Substitutions in a nanobody directed at SSC5D

The starting design is a 119-residue nanobody modelled against soluble scavenger receptor cysteine-rich domain-containing protein SSC5D from Percomorphaceae, possibly just one domain of it. All structures and binding effects here come from computational prediction, not laboratory measurement.

Target sequence: KTPPMFNIWLRLFHGHTETVSDGVVRLVGGDTPWEGRVEVFHNGDWGTVCDDHWSQQHAEVVCRQLGYRGQAEVVLDGTFGEGVGLILLDDVRCEGTETSLLDCQHGIWGRTDCSHSEDVGVRCRGKTLSEYVDADT

Starting design: QVKLQESGGGLVQPGESLTLSCAVSVRISDFNFLGWYRQAPGKQREMVASINLAGTTNYLDSVKGRFTVSRDNTKNTVKLQMNSLKPEDTAIYYCNAVLHGYFGAEEYWGQGTQVTVSS

The two are predicted to dock like this:
Amino acid sequence: KTPPMFNIWLRLFHGHTETVSDGVVRLVGGDTPWEGRVEVFHNGDWGTVCDDHWSQQHAEVVCRQLGYRGQAEVVLDGTFGEGVGLILLDDVRCEGTETSLLDCQHGIWGRTDCSHSEDVGVRCRGKTLSEYVDADT
Amino acid sequence: QVKLQESGGGLVQPGESLTLSCAVSVRISDFNFLGWYRQAPGKQREMVASINLAGTTNYLDSVKGRFTVSRDNTKNTVKLQMNSLKPEDTAIYYCNAVLHGYFGAEEYWGQGTQVTVSS
Repeated sequence: KTPPMFNIWLRLFHGHTETVSDGVVRLVGGDTPWEGRVEVFHNGDWGTVCDDHWSQQHAEVVCRQLGYRGQAEVVLDGTFGEGVGLILLDDVRCEGTETSLLDCQHGIWGRTDCSHSEDVGVRCRGKTLSEYVDADT
Repeated sequence: QVKLQESGGGLVQPGESLTLSCAVSVRISDFNFLGWYRQAPGKQREMVASINLAGTTNYLDSVKGRFTVSRDNTKNTVKLQMNSLKPEDTAIYYCNAVLHGYFGAEEYWGQGTQVTVSS
């Protein structure tokens, strides 16, 4: 059950500005909104995720969190560029059924020996865009 | 509530230019994609131009070199400069924005503005 403070916080963000809280994800650097380097919000800042142990199951969790329901792809080759700032997550373990990345097992925030050359990306698929967008993919 | 409002459409002759503008009711600096789509009668809606959070632009091949998308984060506007207009560019043009937030990928659309290039 949701604590009263969480409900108050969510209403304020939802009513006045974009909603940003710990564990929100975004995709950066892609040519479309459904692809990019994975970034996660933590403690007031965005950071990247190291690609260690990433598989299609991890990508599916990220894409599902964003509302994309099709087959997901892990991108490990730096196609979407390197991020800046902290690498916030490493050693993420997803079973594949999670609804958000933070529901997966993960290590201590910011604890990694990875470099930004190892920032993971994903490519999502499916029809989660508005029915006014003809994205036959 | 995020609101997108297009302006700048109209009737022009081939070879002329138009500038479309999209006013966004909230700060646009965090939006993951901002762009323009168009739809001609009887055709599917197609992406014309986009600019992502990193500032990278993308264009439909048939408009590349003629159209330029830009964003002004201080005025919260997205613009499409359309040069060398052709009858094939006739369509309703829609402003589109995508925000990756707490509720996932949230997509917003304007109501559209008509661009007509006479033949």

Numbering is sequential along each chain, not an antibody scheme. In CDR3, His100 lies against target Arg26, Leu27 and Leu66 and hydrogen-bonds to the backbone of Leu27 and Pro33, while Ala105 pairs its backbone with target Leu66. CDR1's Asn32 also bonds to the target's Leu27 backbone, and binder Phe33 and Asn52 meet the target's Gly30–Pro33 loop. Each step modifies the incumbent, the best design so far, and is judged against it.

1. V98E replaces a CDR3 valine resting on target Pro33. The predicted binding verdict is strongly unfavorable. No reliable pose emerges, but glutamate probably pays a penalty for bringing its charge against the nonpolar proline ring.

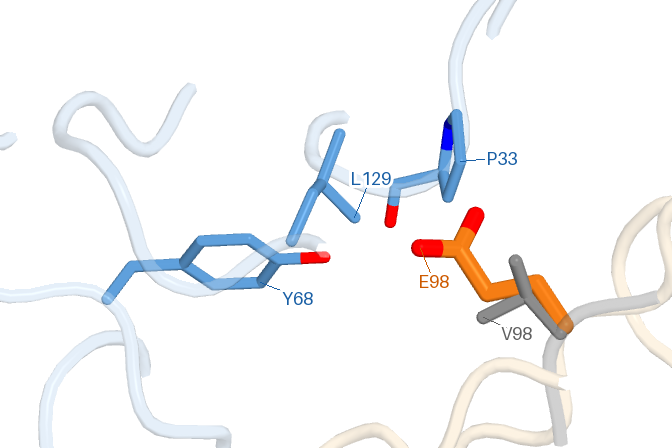
V98E laid onto the earlier pose, with the old side chain gray, the new one orange, and target Pro33, Tyr68 and Leu129 blue. The close-ups each come from a single predicted structure, whose polar contacts are dashed; the discussion ignores those that don't recur across predictions.

2. L99T and G101S alter CDR3, where Leu99 has no stable target contact and Gly101 grazes target Thr19 and Val24. The pair greatly weakens predicted binding. The variant cannot be placed with confidence; a change in loop shape is plausible, though neither substitution can be singled out.

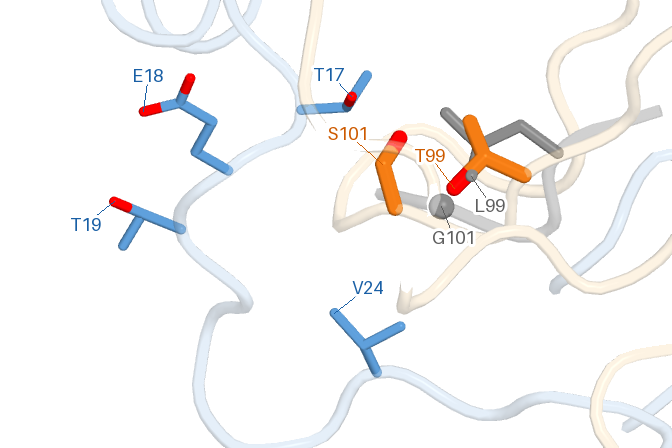
G101S and L99T with target Thr17, Glu18, Thr19 and Val24.

3. G101E and E107L change that same glycine and CDR3's Glu107, which brushes target Leu129 and Ser130. The computed call is much weaker binding than the incumbent's. Without a dependable pose, contacts cannot show whether adding one charge or removing the other is responsible.

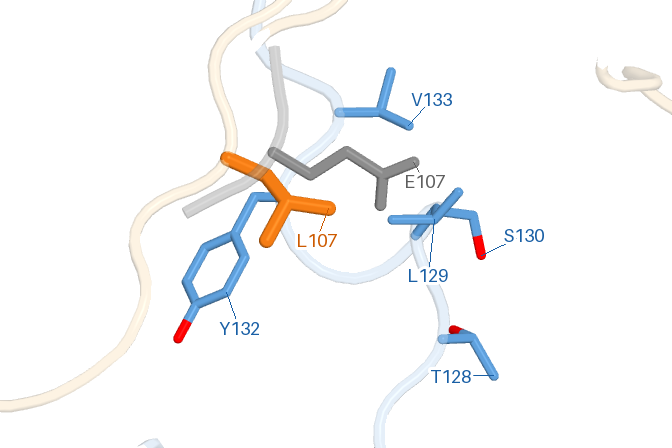
E107L with target Thr128, Leu129, Ser130, Tyr132 and Val133.

4. L99P changes only the CDR3 leucine that lacks a lasting target contact. For this substitution, the predicted verdict is strongly unfavorable. No convincing pose remains. Proline restricts the backbone and removes an amide hydrogen, so it may distort the stretch that presents binder His100.

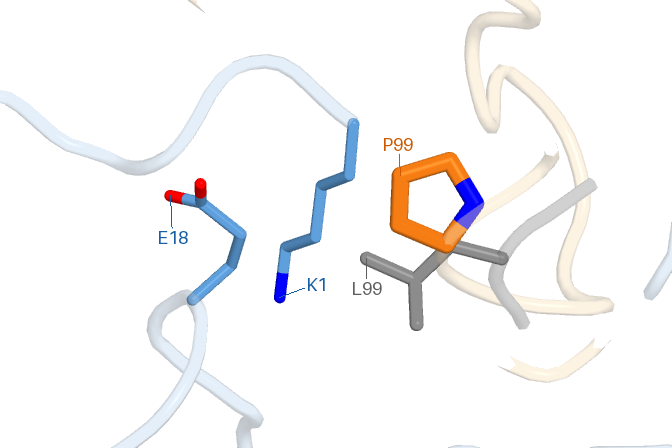
L99P with target Lys1 and Glu18.

5. S50M and G101N replace a CDR2 serine that skims target Asp31 and the glycine near target Thr19 and Val24. Together they weaken predicted binding. The pose shifts: Met50 finds no consistent partner, Asn101 only grazes target His16, Thr19 and Val24, and binder Val26 reaches target Thr17. The larger side chains seem to add bulk without much grip.

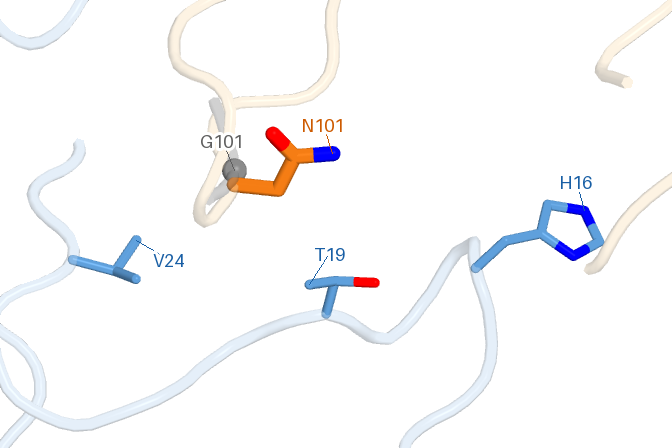
G101N with target His16, Thr19 and Val24.

6. F33Q and G101F remove the CDR1 ring covering target Asp31, Thr32 and Pro33 and add a ring at the lightly engaged glycine. Relative to the incumbent, computed binding is far weaker. No pose can be trusted. Losing nonpolar cover over the target loop is a likely cost, although Phe101 may contribute.

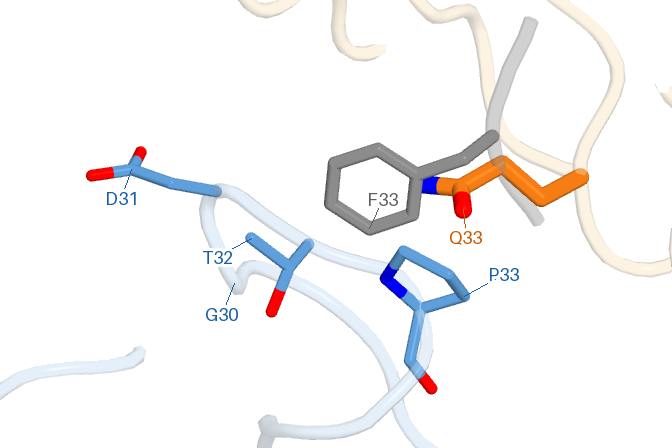
F33Q with target Gly30, Asp31, Thr32 and Pro33.

7. D30L replaces a CDR1 aspartate in marginal contact with target Glu18. Here the predicted binding verdict is neutral, and the incumbent stays. The pose shifts and Leu30 holds no regular contact, suggesting a peripheral position.

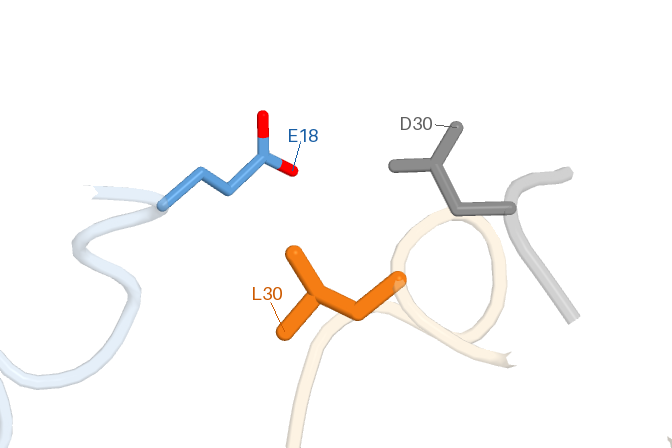
D30L with target Glu18.

8. Y102N exchanges a CDR3 tyrosine lying against target Leu10 and Val24 for a small amide. It improves predicted binding and is carried forward. In a shifted pose, Asn102 hydrogen-bonds to the backbone of target Thr19 and Ser21 and to the Ser21 side chain. An amide can both donate and accept hydrogen bonds, which probably suits this loop's exposed polar groups.

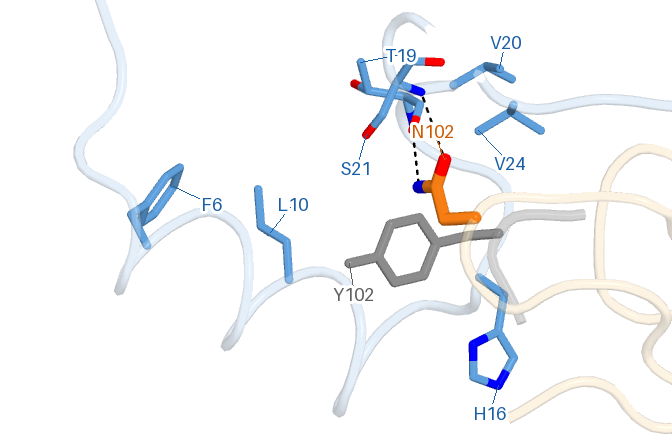
Y102N with target Phe6, Leu10, His16, Thr19, Val20, Ser21 and Val24.

9. A54S and E107S replace a CDR2 alanine grazing target Val28 and Gly29 and the CDR3 glutamate, which now has no stable partner. The computed call is improved binding, and both join the incumbent. Ser54 keeps the same faint contacts, while Ser107 settles against target Tyr132. A small, uncharged residue may approach that ring more easily, but the two effects cannot be separated.

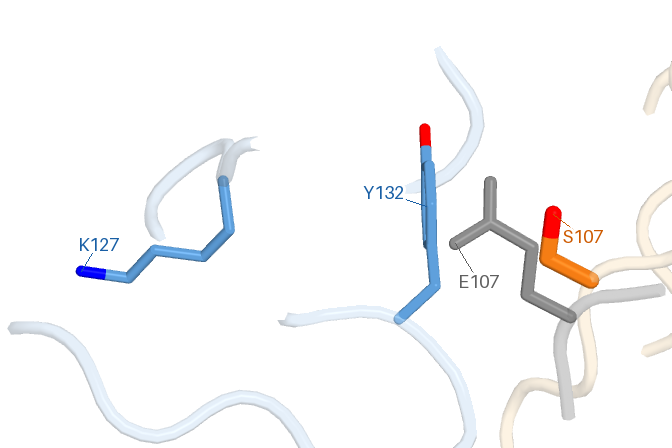
E107S with target Lys127 and Tyr132.

10. F33Y adds a hydroxyl to the CDR1 ring, which now rests on target Thr32 and Pro33. The predicted verdict is unfavorable. Tyr33 touches the same residues, so the contacts do not explain the loss; perhaps the hydroxyl sheds water without finding a partner.

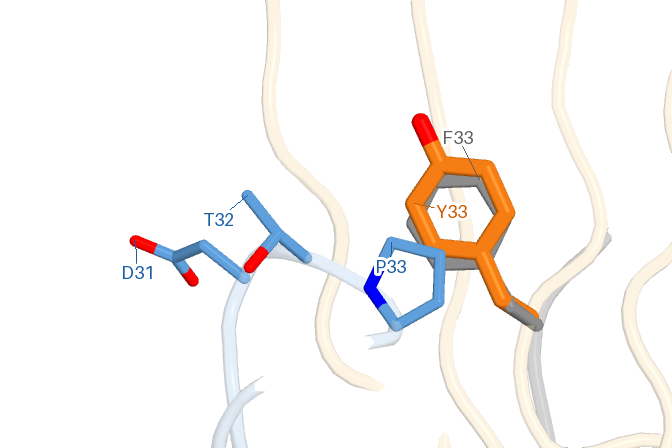
F33Y with target Asp31, Thr32 and Pro33.

11. N52S shortens the CDR2 side chain that hydrogen-bonds to the backbone of target Gly30. It sharply weakens modelled binding. The bond disappears and the pose shifts, although binder Phe33 regains target Asp31. Serine is probably too short to span the gap.

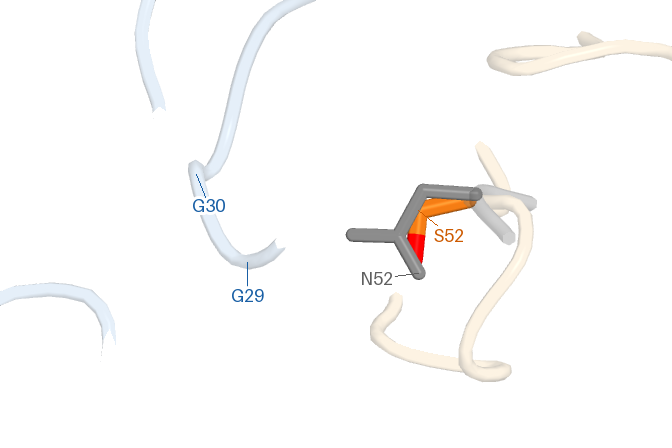
N52S with target Gly29 and Gly30.

12. F33W enlarges the ring over target Thr32 and Pro33. Against the incumbent, binding is computed to be far weaker. Trp33 keeps both contacts, but the pose moves. Binder Phe103 loses its contact with target Arg11, Glu106 loses its salt bridge to that arginine, and Ala105 no longer nestles against target Leu66. Framework Trp109 gains target Val133, yet the bulkier ring appears to lever CDR3 out of place.

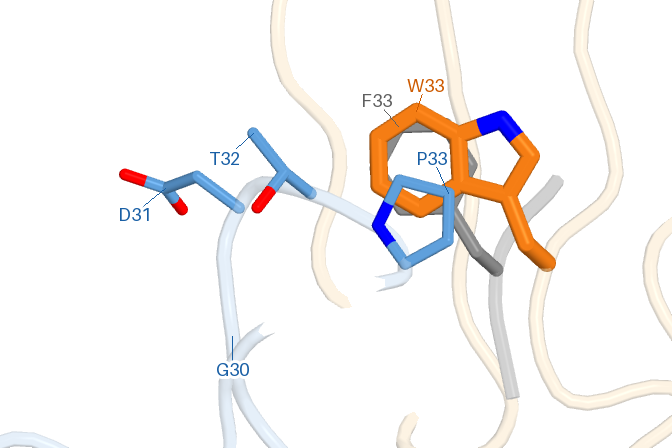
F33W with target Gly30, Asp31, Thr32 and Pro33.

13. G101S and S107W change the glycine, now brushing only target Val24, and the serine beside target Tyr132. The predicted verdict is neutral, so neither is kept. As the pose shifts, Trp107 meets target Pro33, Trp34, Ser130 and Glu131, while Ser101 skims Thr19 and Val24. Binder Phe33 gains target Asp31, and Asn102 adds a backbone-to-backbone bond with target Thr19 and contact with Val24. More contact evidently need not help, though the substitutions could offset each other.

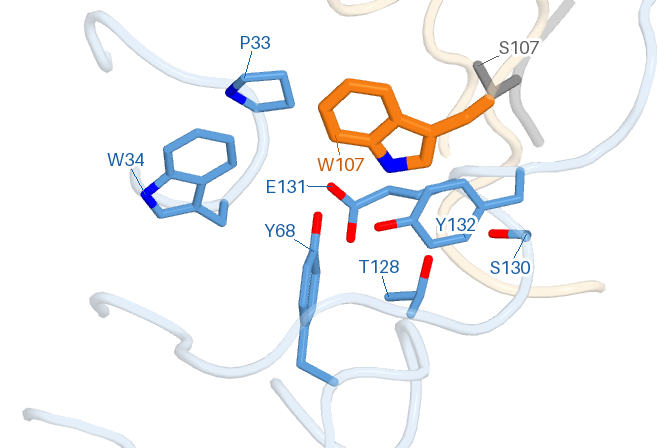
S107W with target Pro33, Trp34, Tyr68, Thr128, Ser130, Glu131 and Tyr132.

14. N102T replaces the CDR3 asparagine bonded to target Thr19 and Ser21. It weakens predicted binding. Thr102 makes only glancing contact with target Thr19, Val20, Ser21 and Val24. Its shorter, branched side chain apparently cannot reproduce the amide's hydrogen bonds.

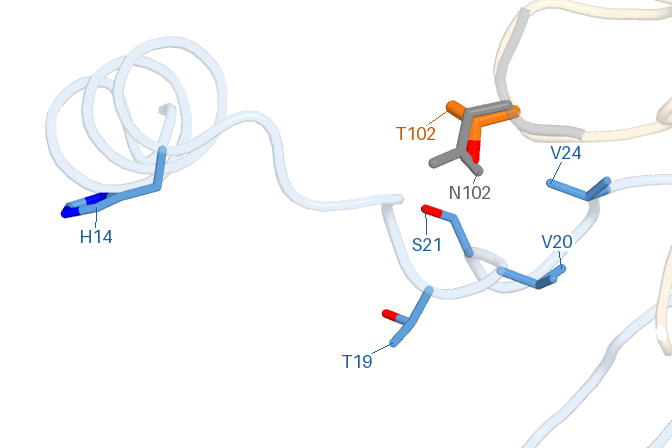
N102T with target His14, Thr19, Val20, Ser21 and Val24.

15. F33V and L53R alter the ring on target Thr32 and Pro33 and a CDR2 leucine lying across target Arg26 and Val28. The computed call is greatly weakened binding. No reliable pose is found. Valine may cover too little of the loop, and the new arginine may repel target Arg26; either could be responsible.

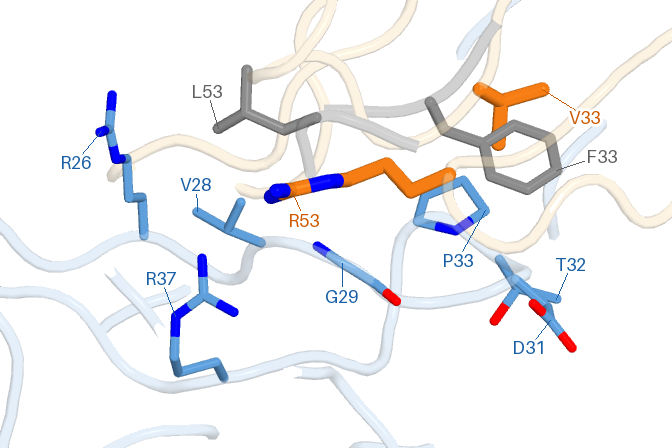
F33V and L53R with target Arg26, Val28, Gly29, Asp31, Thr32, Pro33 and Arg37.

16. A105L enlarges the CDR3 alanine that sits against target Leu66 and Tyr68 and shares a backbone hydrogen bond with Leu66. The predicted verdict is strongly unfavorable. Leu105 retains that bond and the Tyr68 contact, and its backbone bonds to target Ser130, but its close fit against Leu66 is gone. In the shifted pose, binder Phe33 gains target Asp31 and Asn102 gains contacts with Thr19 and Val20, while binder Phe103 and Glu106 both lose target Arg11. Leucine is probably too large for this niche.

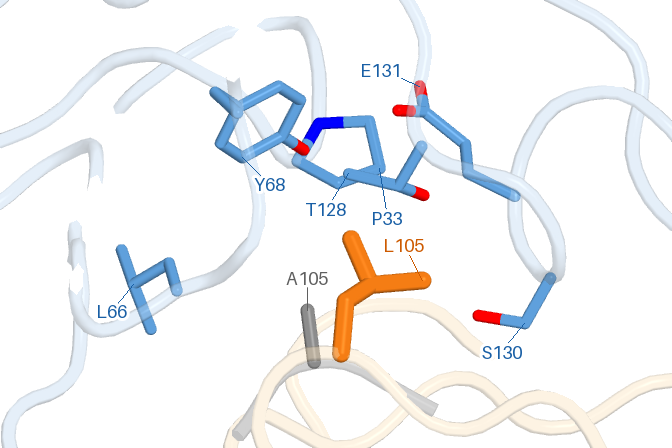
A105L with target Pro33, Leu66, Tyr68, Thr128, Ser130 and Glu131.

The best design is the incumbent from step 9, carrying A54S, Y102N and E107S. Its predicted binding is far better than the starting design's, and its interface is modelled with moderate confidence.

Final design: QVKLQESGGGLVQPGESLTLSCAVSVRISDFNFLGWYRQAPGKQREMVASINLSGTTNYLDSVKGRFTVSRDNTKNTVKLQMNSLKPEDTAIYYCNAVLHGNFGAESYWGQGTQVTVSS

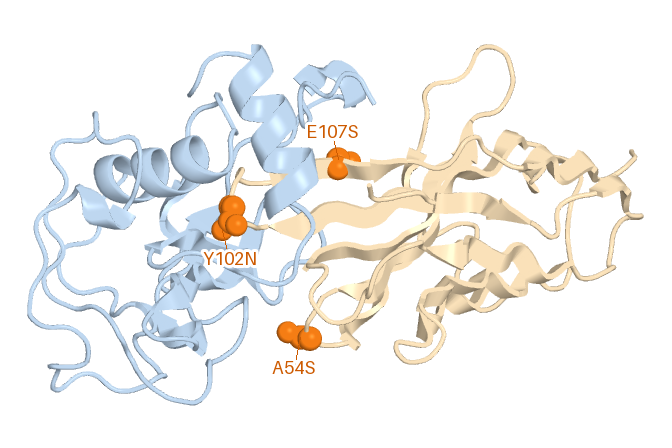
The final complex, with the target pale blue, the binder pale orange, and side chains that differ from the start as orange spheres.

Against this target, the predictions favor amides that reach exposed loop backbone: binder Asn52 at target Gly30, and Asn102 at target Thr19 and Ser21. They favor nonpolar side chains of fitting size around target Pro33, namely Phe33 and Val98, and a small Ala105 against target Leu66 and Tyr68. Binder His100 and Asn32 anchor the modelled interface at target Leu27, Leu53 covers target Arg26 and Val28, and Phe103 and Glu106 hold target Arg11, though none of these is tested by a single substitution. Serines at binder positions 54 and 107 are favored as a pair, while position 30 appears tolerant. The predictions disfavor glutamate at 98, proline at 99, shorter side chains at 52 and 102, and extra bulk at 33 or 105, even when new contacts appear elsewhere.